Mutational analysis of a minibinder against a dinitrogenase iron-molybdenum cofactor biosynthesis protein

The starting design was a 65-residue minibinder that laid two helices against its target, a bacterial dinitrogenase iron-molybdenum cofactor biosynthesis protein. All structures and binding outcomes described here were predicted, and none was measured.

Target sequence: MKVLLAVEGERVAAHFGHAPSFLIAEIEDGRVKHRELVPNPGHRPGFLPAYFSQMGITHVIAGGMGPRAQELFQAHGITTILGVQGSVEEVLRAFCDNRLVPGPSLCDHGQEGTHGSCGGRCGGHSS

Starting design: SRLLIRALARRERYLDREIDFYERILDSMKDKNSPEGKIVKQIVENLMIMYMRAFMMKHRLEKAQ

The binder's first helix gathered Asp16, Ile19, Asp20 and Glu23 around Arg44 in a target loop, with the acidic residues forming salt bridges. Its second helix presented a largely hydrophobic face, from Met48 to His59, to the target's Val38, Pro39 and Pro41 and to the target helix bearing Phe47, Ala50, Tyr51 and Gln54. Beyond this face, binder Arg60 paired with target Glu36. Mutations below always refer to the binder.

1. His59Tyr replaced a histidine late in the second helix that rested on target Pro39. With this mutation, the binder was predicted to bind more avidly, and the mutant became the running best. Tyrosine met the same proline, so its advantage may have come from a broader aromatic surface against the proline ring.

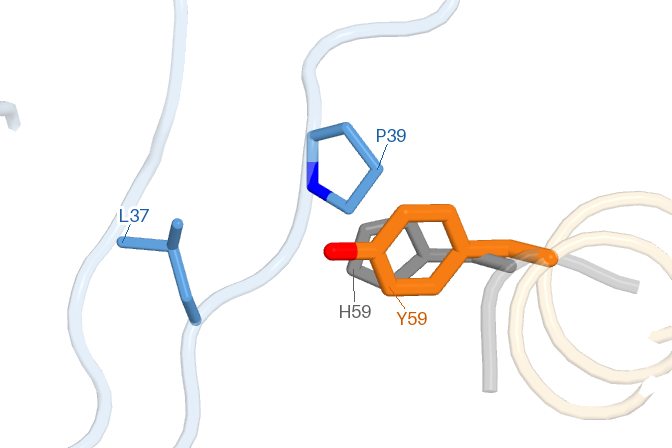
His59Tyr is shown with the old side chain in gray, the new one in orange, and target Leu37 and Pro39 in blue. The close-ups each come from a single predicted structure, whose polar contacts are dashed; the discussion ignores those that don't recur across predictions.

2. Met52Gly removed a side chain in the middle of the second helix that lay against target Pro41, Phe47 and Tyr51. It left the modelled hold looser than that of the running best and was dropped. Glycine only grazed the two aromatic residues, and other contacts lapsed, including binder Asp16's backbone hydrogen bond with target Arg44. In this background, the vacated space probably went unfilled.

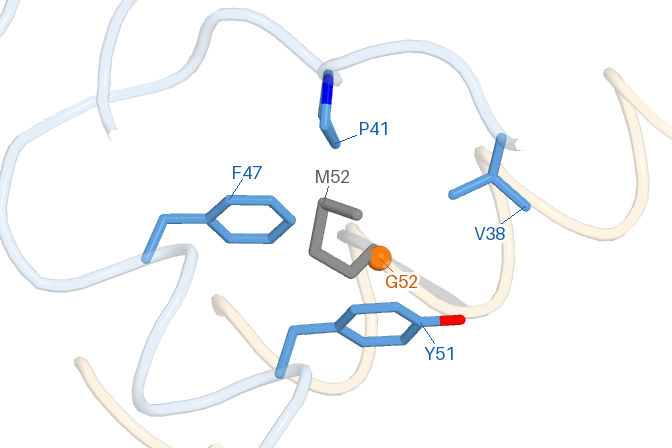
Met52Gly is shown with target Val38, Pro41, Phe47 and Tyr51.

3. Ile19Thr, Met48Tyr, Met52Trp and Tyr59Phe were combined. On the target, the isoleucine had touched Arg44 and Phe47, the methionines had together covered Pro41, Gly46, Phe47 and Tyr51, and the tyrosine had met Pro39. The mutant's predicted binding underperformed the running best. Binder Tyr48 hydrogen-bonded to the backbone of target His43 and, like Trp52, reached target Leu48, but binder Thr19 and Tyr51 no longer touched target Phe47. Two bulky new rings may have crowded the interface, although no mutation was isolated.

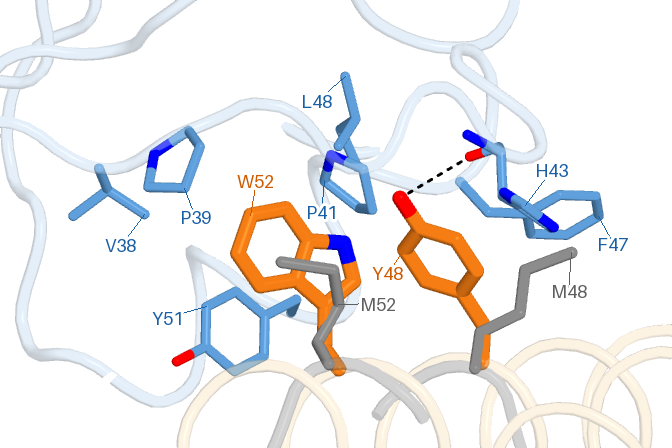
Met52Trp and Met48Tyr are shown with target Pro41, His43, Phe47, Leu48 and Tyr51.

4. Leu4Met, in the first helix, and Lys30Pro, in the connecting loop, altered residues without lasting target contacts, while Met48Phe replaced one lying on target Gly46 and Phe47. With all three, the binder was predicted to bind far more avidly, and they were carried forward. Phe48 nestled among target Arg44, Phe47, Leu48 and Tyr51, while binder Glu23 and Val44 gained contact with target Phe47, and binder Glu45 with target Ala50. The ring's fit in this largely nonpolar patch was the likeliest cause, though the other mutations could have contributed.

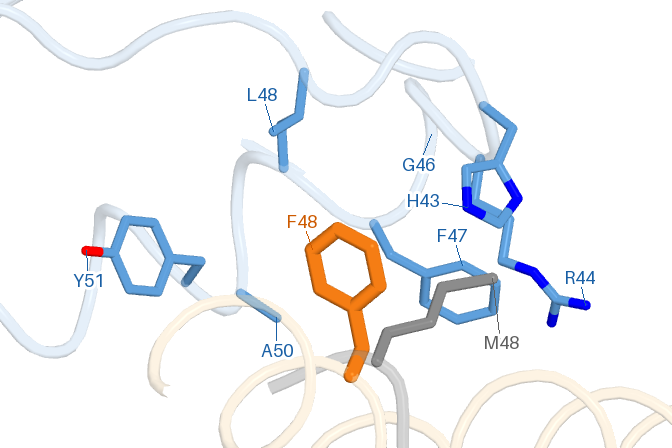
Met48Phe is shown among target Arg44, Gly46, Phe47, Leu48 and Tyr51.

5. Asp20Ala, Phe48His and Ile49Asn changed a salt-bridge partner of target Arg44, the newly introduced ring, and an isoleucine touching target Ala50 and Gln54. They left the computed hold far looser, and the running best stood. Ala20 scarcely reached the arginine, His48 retained only target Phe47, and Asn49 hydrogen-bonded to the backbone of target Tyr51. That bond presumably could not repay the lost charge pairing and hydrophobic burial.

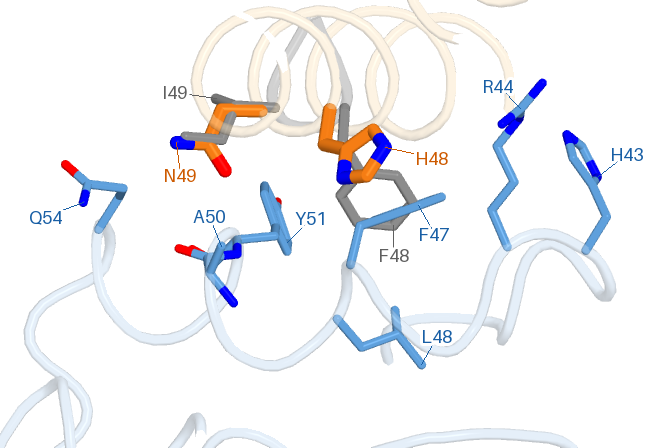
Phe48His and Ile49Asn are shown with target Arg44, Phe47, Ala50, Tyr51 and Gln54.

6. Ile49Gln, Tyr51Gln and Met52Tyr altered the middle of the second helix. The isoleucine had contacted target Ala50 and Gln54, the tyrosine target Pro41 and His43, and the methionine target Pro41, Leu48 and Tyr51. Predicted binding fell far short of the running best. The mutant could not be placed reliably on the target, so its contacts were unknown, but the more polar face may have suited this surface poorly.

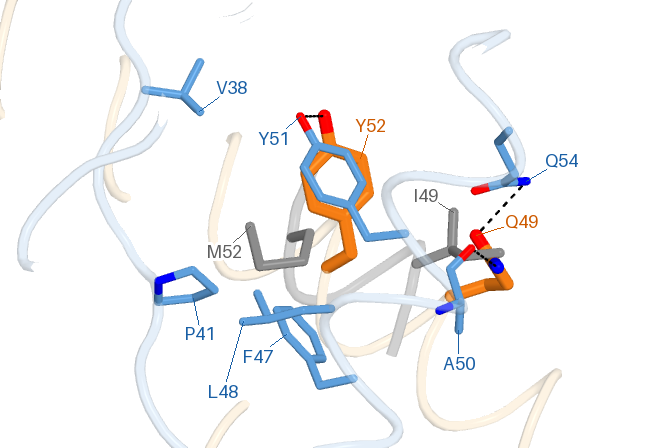
Met52Tyr and Ile49Gln are shown with target Pro41, Leu48, Ala50, Tyr51 and Gln54.

7. Glu45Phe exchanged a second-helix glutamate that leaned on target Ala50. With this mutation, the binder was expected to bind less avidly, and it was not retained. Phe45 covered target Ala50 and Gln54, but binder Ile49 lost both. The ring appeared to displace a neighbour from surface that was already in use.

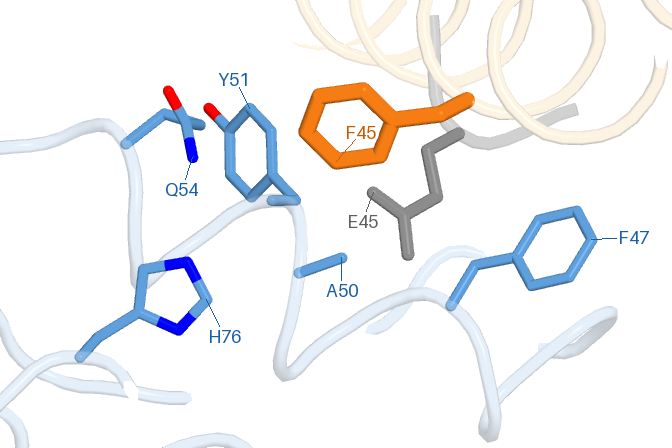
Glu45Phe is shown near target Phe47, Ala50, Gln54 and His76.

8. Phe21Tyr, Lys38Arg and Met57Ala, all at positions without persistent target contacts, accompanied Met52Gly, which removed packing against target Pro41, Leu48 and Tyr51. Together they left the predicted hold tighter, and this mutant became the running best. Gly52 hardly met the target, but binder Phe48 exchanged target Leu48 for Gly46 and Ala50, and binder Tyr51 regained target Phe47. Glycine had been unfavourable in mutant 2, so Phe48 may now have let the helix settle differently, or the accompanying mutations may have outweighed its cost.

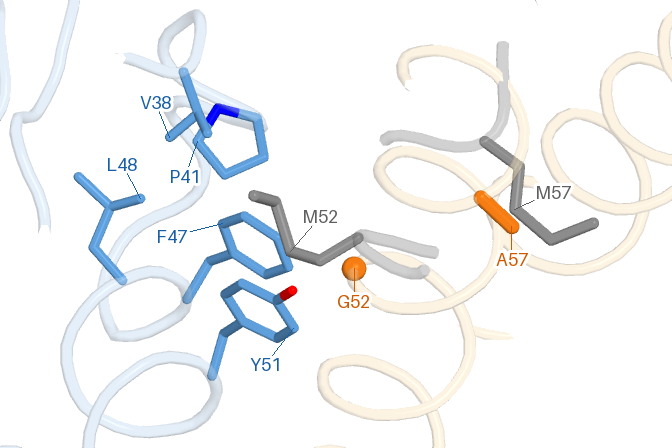
Met52Gly and Met57Ala are shown with target Pro41, Phe47, Leu48 and Tyr51.

9. Ile49Leu moved the branch point of a side chain that rested on target Gln54. The mutant's modelled binding greatly underperformed the running best. Leucine touched target Tyr51 as well as Gln54, but the hydrogen bond from binder Arg53 to that glutamine disappeared. Side-chain shape seemed to matter here, although the contacts only partly explained so large a decline.

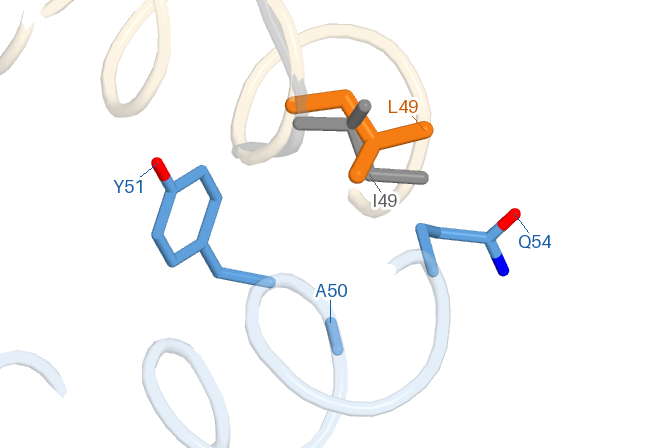
Ile49Leu is shown beside target Ala50, Tyr51 and Gln54.

10. Phe48Gln replaced the ring lying on target Arg44, Gly46, Phe47 and Ala50, while Gly52Met and Tyr59His restored the starting residues near target Tyr51 and Pro39, respectively. With these mutations, the binder was predicted to bind far less avidly, and none was kept. Met52 recovered broad packing, but Gln48 touched only target Phe47, and the first helix lost part of its grip on target Arg44, including the Glu23 salt bridge. The phenylalanine may have helped to position that arginine.

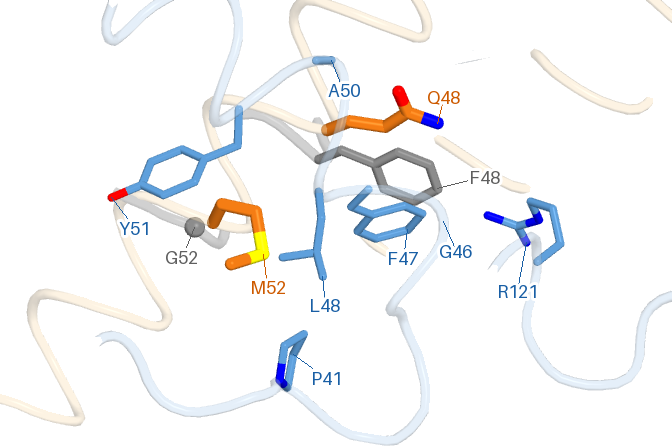
Phe48Gln and Gly52Met are shown with target Pro41, Gly46, Phe47, Ala50 and Tyr51.

11. Ile19Val, Phe48Leu, Gly52Ala and Arg53Phe were introduced together. The first two positions had both contacted target Arg44, the glycine had skimmed target Phe47 and Tyr51, and the binder's arginine had hydrogen-bonded to target Gln54. The computed hold was far looser than that of the running best, and no dependable arrangement of the complex emerged. Reduced packing and removal of the hydrogen-bond donor were plausible causes that could not be separated.

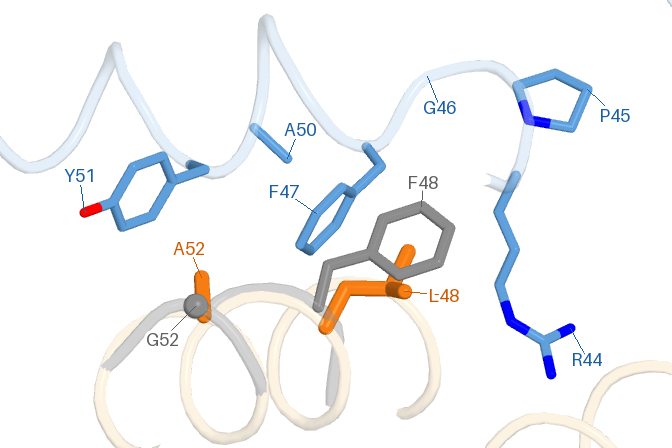
Phe48Leu and Gly52Ala are shown with target Arg44, Gly46, Phe47, Ala50 and Tyr51.

12. Ile19Asp substituted an acid for the first-helix isoleucine lying against target Arg44. In predicted binding, the mutant trailed the running best by a wide margin, and its position on the target was uncertain. Although aspartate can pair with arginine, this site probably needed nonpolar contact, and another charge among binder Asp16, Asp20 and Glu23 may have destabilized the helix.

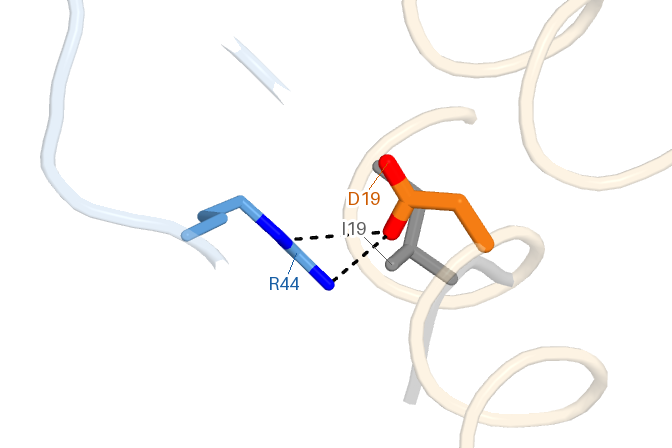
Ile19Asp is shown beside target Arg44.

13. Met56His replaced a second-helix methionine in contact with target Val38 and Tyr51. With histidine, the binder was expected to bind about as before, and the running best was unchanged. His56 stayed on target Val38 and hydrogen-bonded to target Glu36 and Tyr51. These bonds may simply have balanced the cost of burying a more polar side chain.

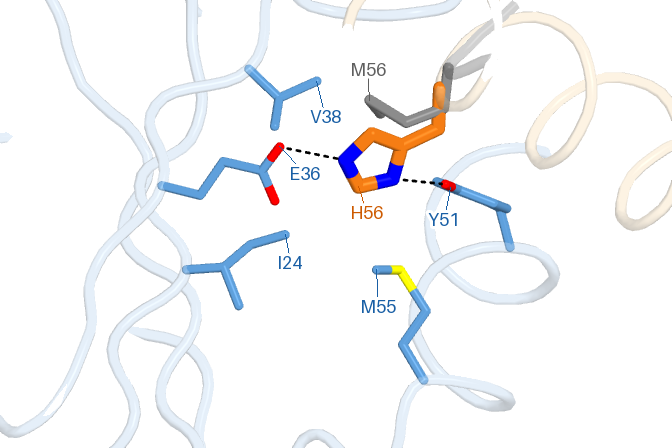
Met56His is shown with target Glu36, Val38 and Tyr51.

14. Asp20Glu lengthened, by one methylene group, an acid that formed a salt bridge with target Arg44. It left the predicted hold far looser than that of the running best. Glu20 made only glancing contact with the arginine, and binder Asp16 lost its backbone hydrogen bond to the same residue. Since charge was conserved, the placement of the carboxylate was probably decisive.

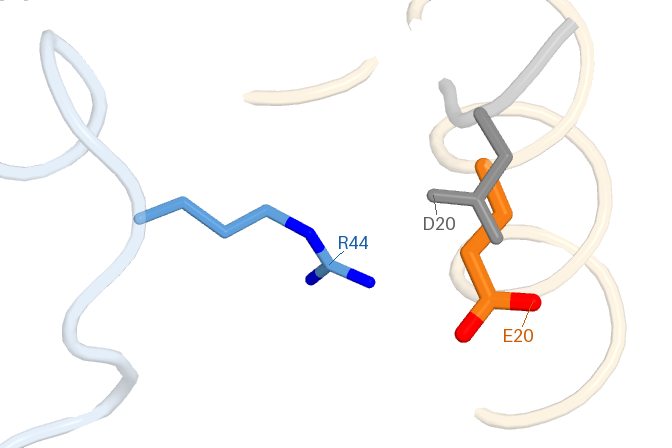
Asp20Glu is shown next to target Arg44.

15. Asp16Tyr and Asp20Gln replaced two salt-bridge partners of target Arg44, and Phe55Leu replaced a ring lying across target Pro39 and Pro41. The mutant's computed binding fell far below that of the running best, and no trustworthy binding mode was found. Neutralizing the acids plausibly released the arginine, though the loss of aromatic packing on the prolines could also have mattered.

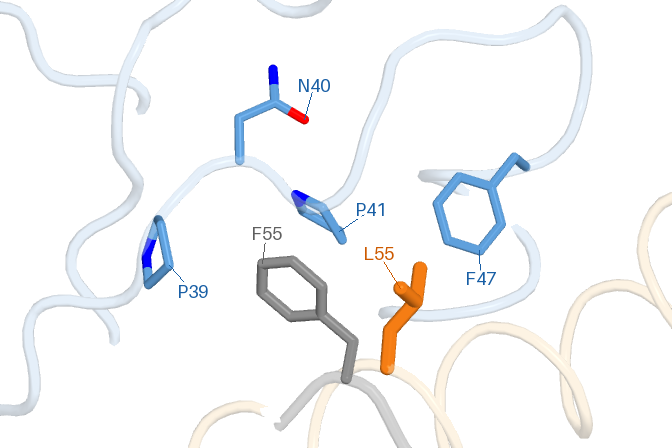
Phe55Leu is shown with target Pro39, Asn40, Pro41 and Phe47.

16. Ile19Tyr put an aromatic ring in place of the isoleucine flanking target Arg44. With it, the binder was predicted to bind far less avidly than the running best. The complex was too uncertain for contacts to be assigned. Read alongside the aspartate mutant, this suggested that the space beside the arginine favoured a compact, nonpolar side chain.

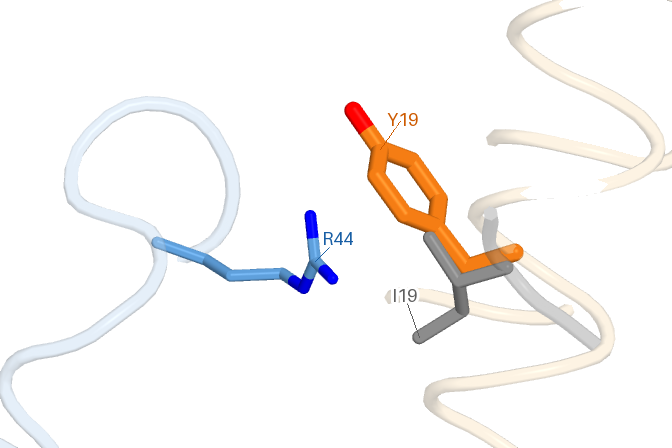
Ile19Tyr is shown alongside target Arg44.

17. Glu36Asp altered a second-helix residue with no stable target partner, while Met56Leu changed the contact with target Val38 and Tyr51, and Tyr59His that with target Pro39. They left the modelled hold looser and were set aside. Leu56 kept only target Val38, His59 added a hydrogen bond to the backbone of target Leu37, and binder Arg53 lost its bond to target Gln54. The return to histidine may have contributed, as mutant 1 would suggest.

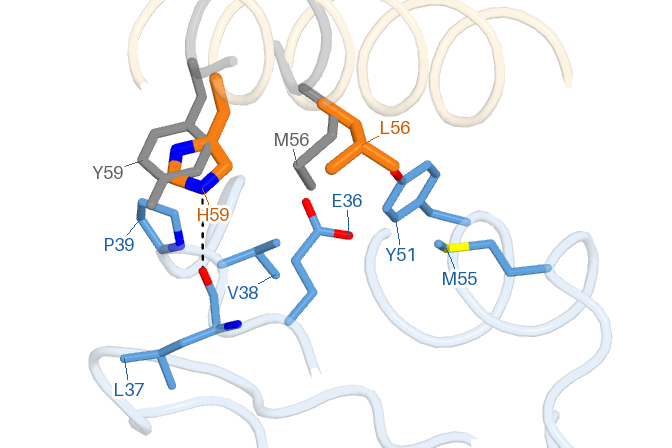
Tyr59His and Met56Leu are shown with target Leu37, Val38, Pro39 and Tyr51.

18. Tyr59Met exchanged the ring on target Pro39 for a flexible chain. The mutant's predicted binding greatly underperformed the running best. Methionine contacted target Val38 instead of the proline, and the bond between binder Arg53 and target Gln54 was again lost. Hydrophobicity alone apparently could not substitute for a flat ring at this position.

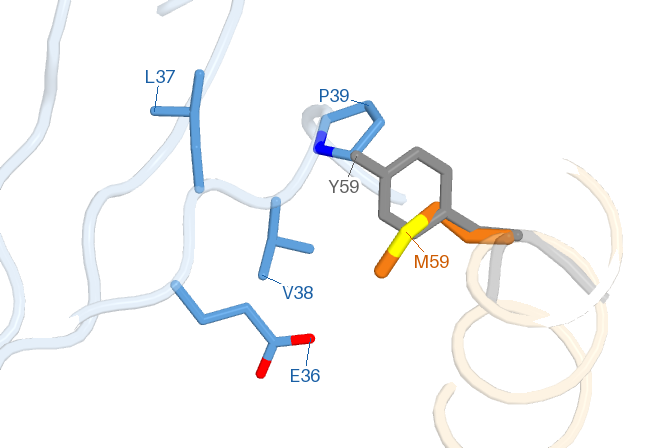
Tyr59Met is shown with target Glu36, Leu37, Val38 and Pro39.

The best design overall was mutant 8, which carried Leu4Met, Phe21Tyr, Lys30Pro, Lys38Arg, Met48Phe, Met52Gly, Met57Ala and His59Tyr. Its interface was modelled with confidence, and it was predicted to bind far better than the starting design.

Final design: SRLMIRALARRERYLDREIDYYERILDSMPDKNSPEGRIVKQIVENLFIMYGRAFMAKYRLEKAQ

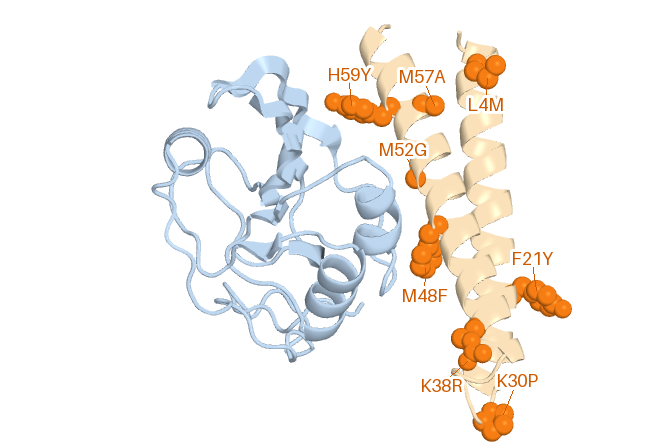
The final complex is shown with the target in pale blue, the binder in pale orange, and side chains that differ from the start as orange spheres.

Taken together, the predictions favoured a binder that surrounded target Arg44 with Asp16, Asp20 and Glu23 and supported it with the nonpolar Ile19. On the second helix, they favoured phenylalanine at position 48 against target Arg44, Gly46, Phe47 and Ala50, although that position was never varied alone. They also preferred isoleucine at 49 against target Gln54 and tyrosine at 59 against target Pro39. Binder Tyr51 and Phe55 supplied further aromatic packing, while binder Arg53 and Arg60 made polar contacts with target Gln54 and Glu36, but their individual contributions were untested. Binder position 56 accepted methionine or histidine, and the value of glycine at 52 appeared to depend on the rest of the sequence.

The predictions argued against a longer acid at binder position 20, an acid or a large ring at 19, phenylalanine at 45, leucine at 49 and methionine at 59. Combinations that put polar side chains at 48 or 49 also fared poorly. Added contacts did not by themselves improve predicted binding, which was strongest when the acidic cluster around the target arginine and the aromatic packing along the second helix were both preserved.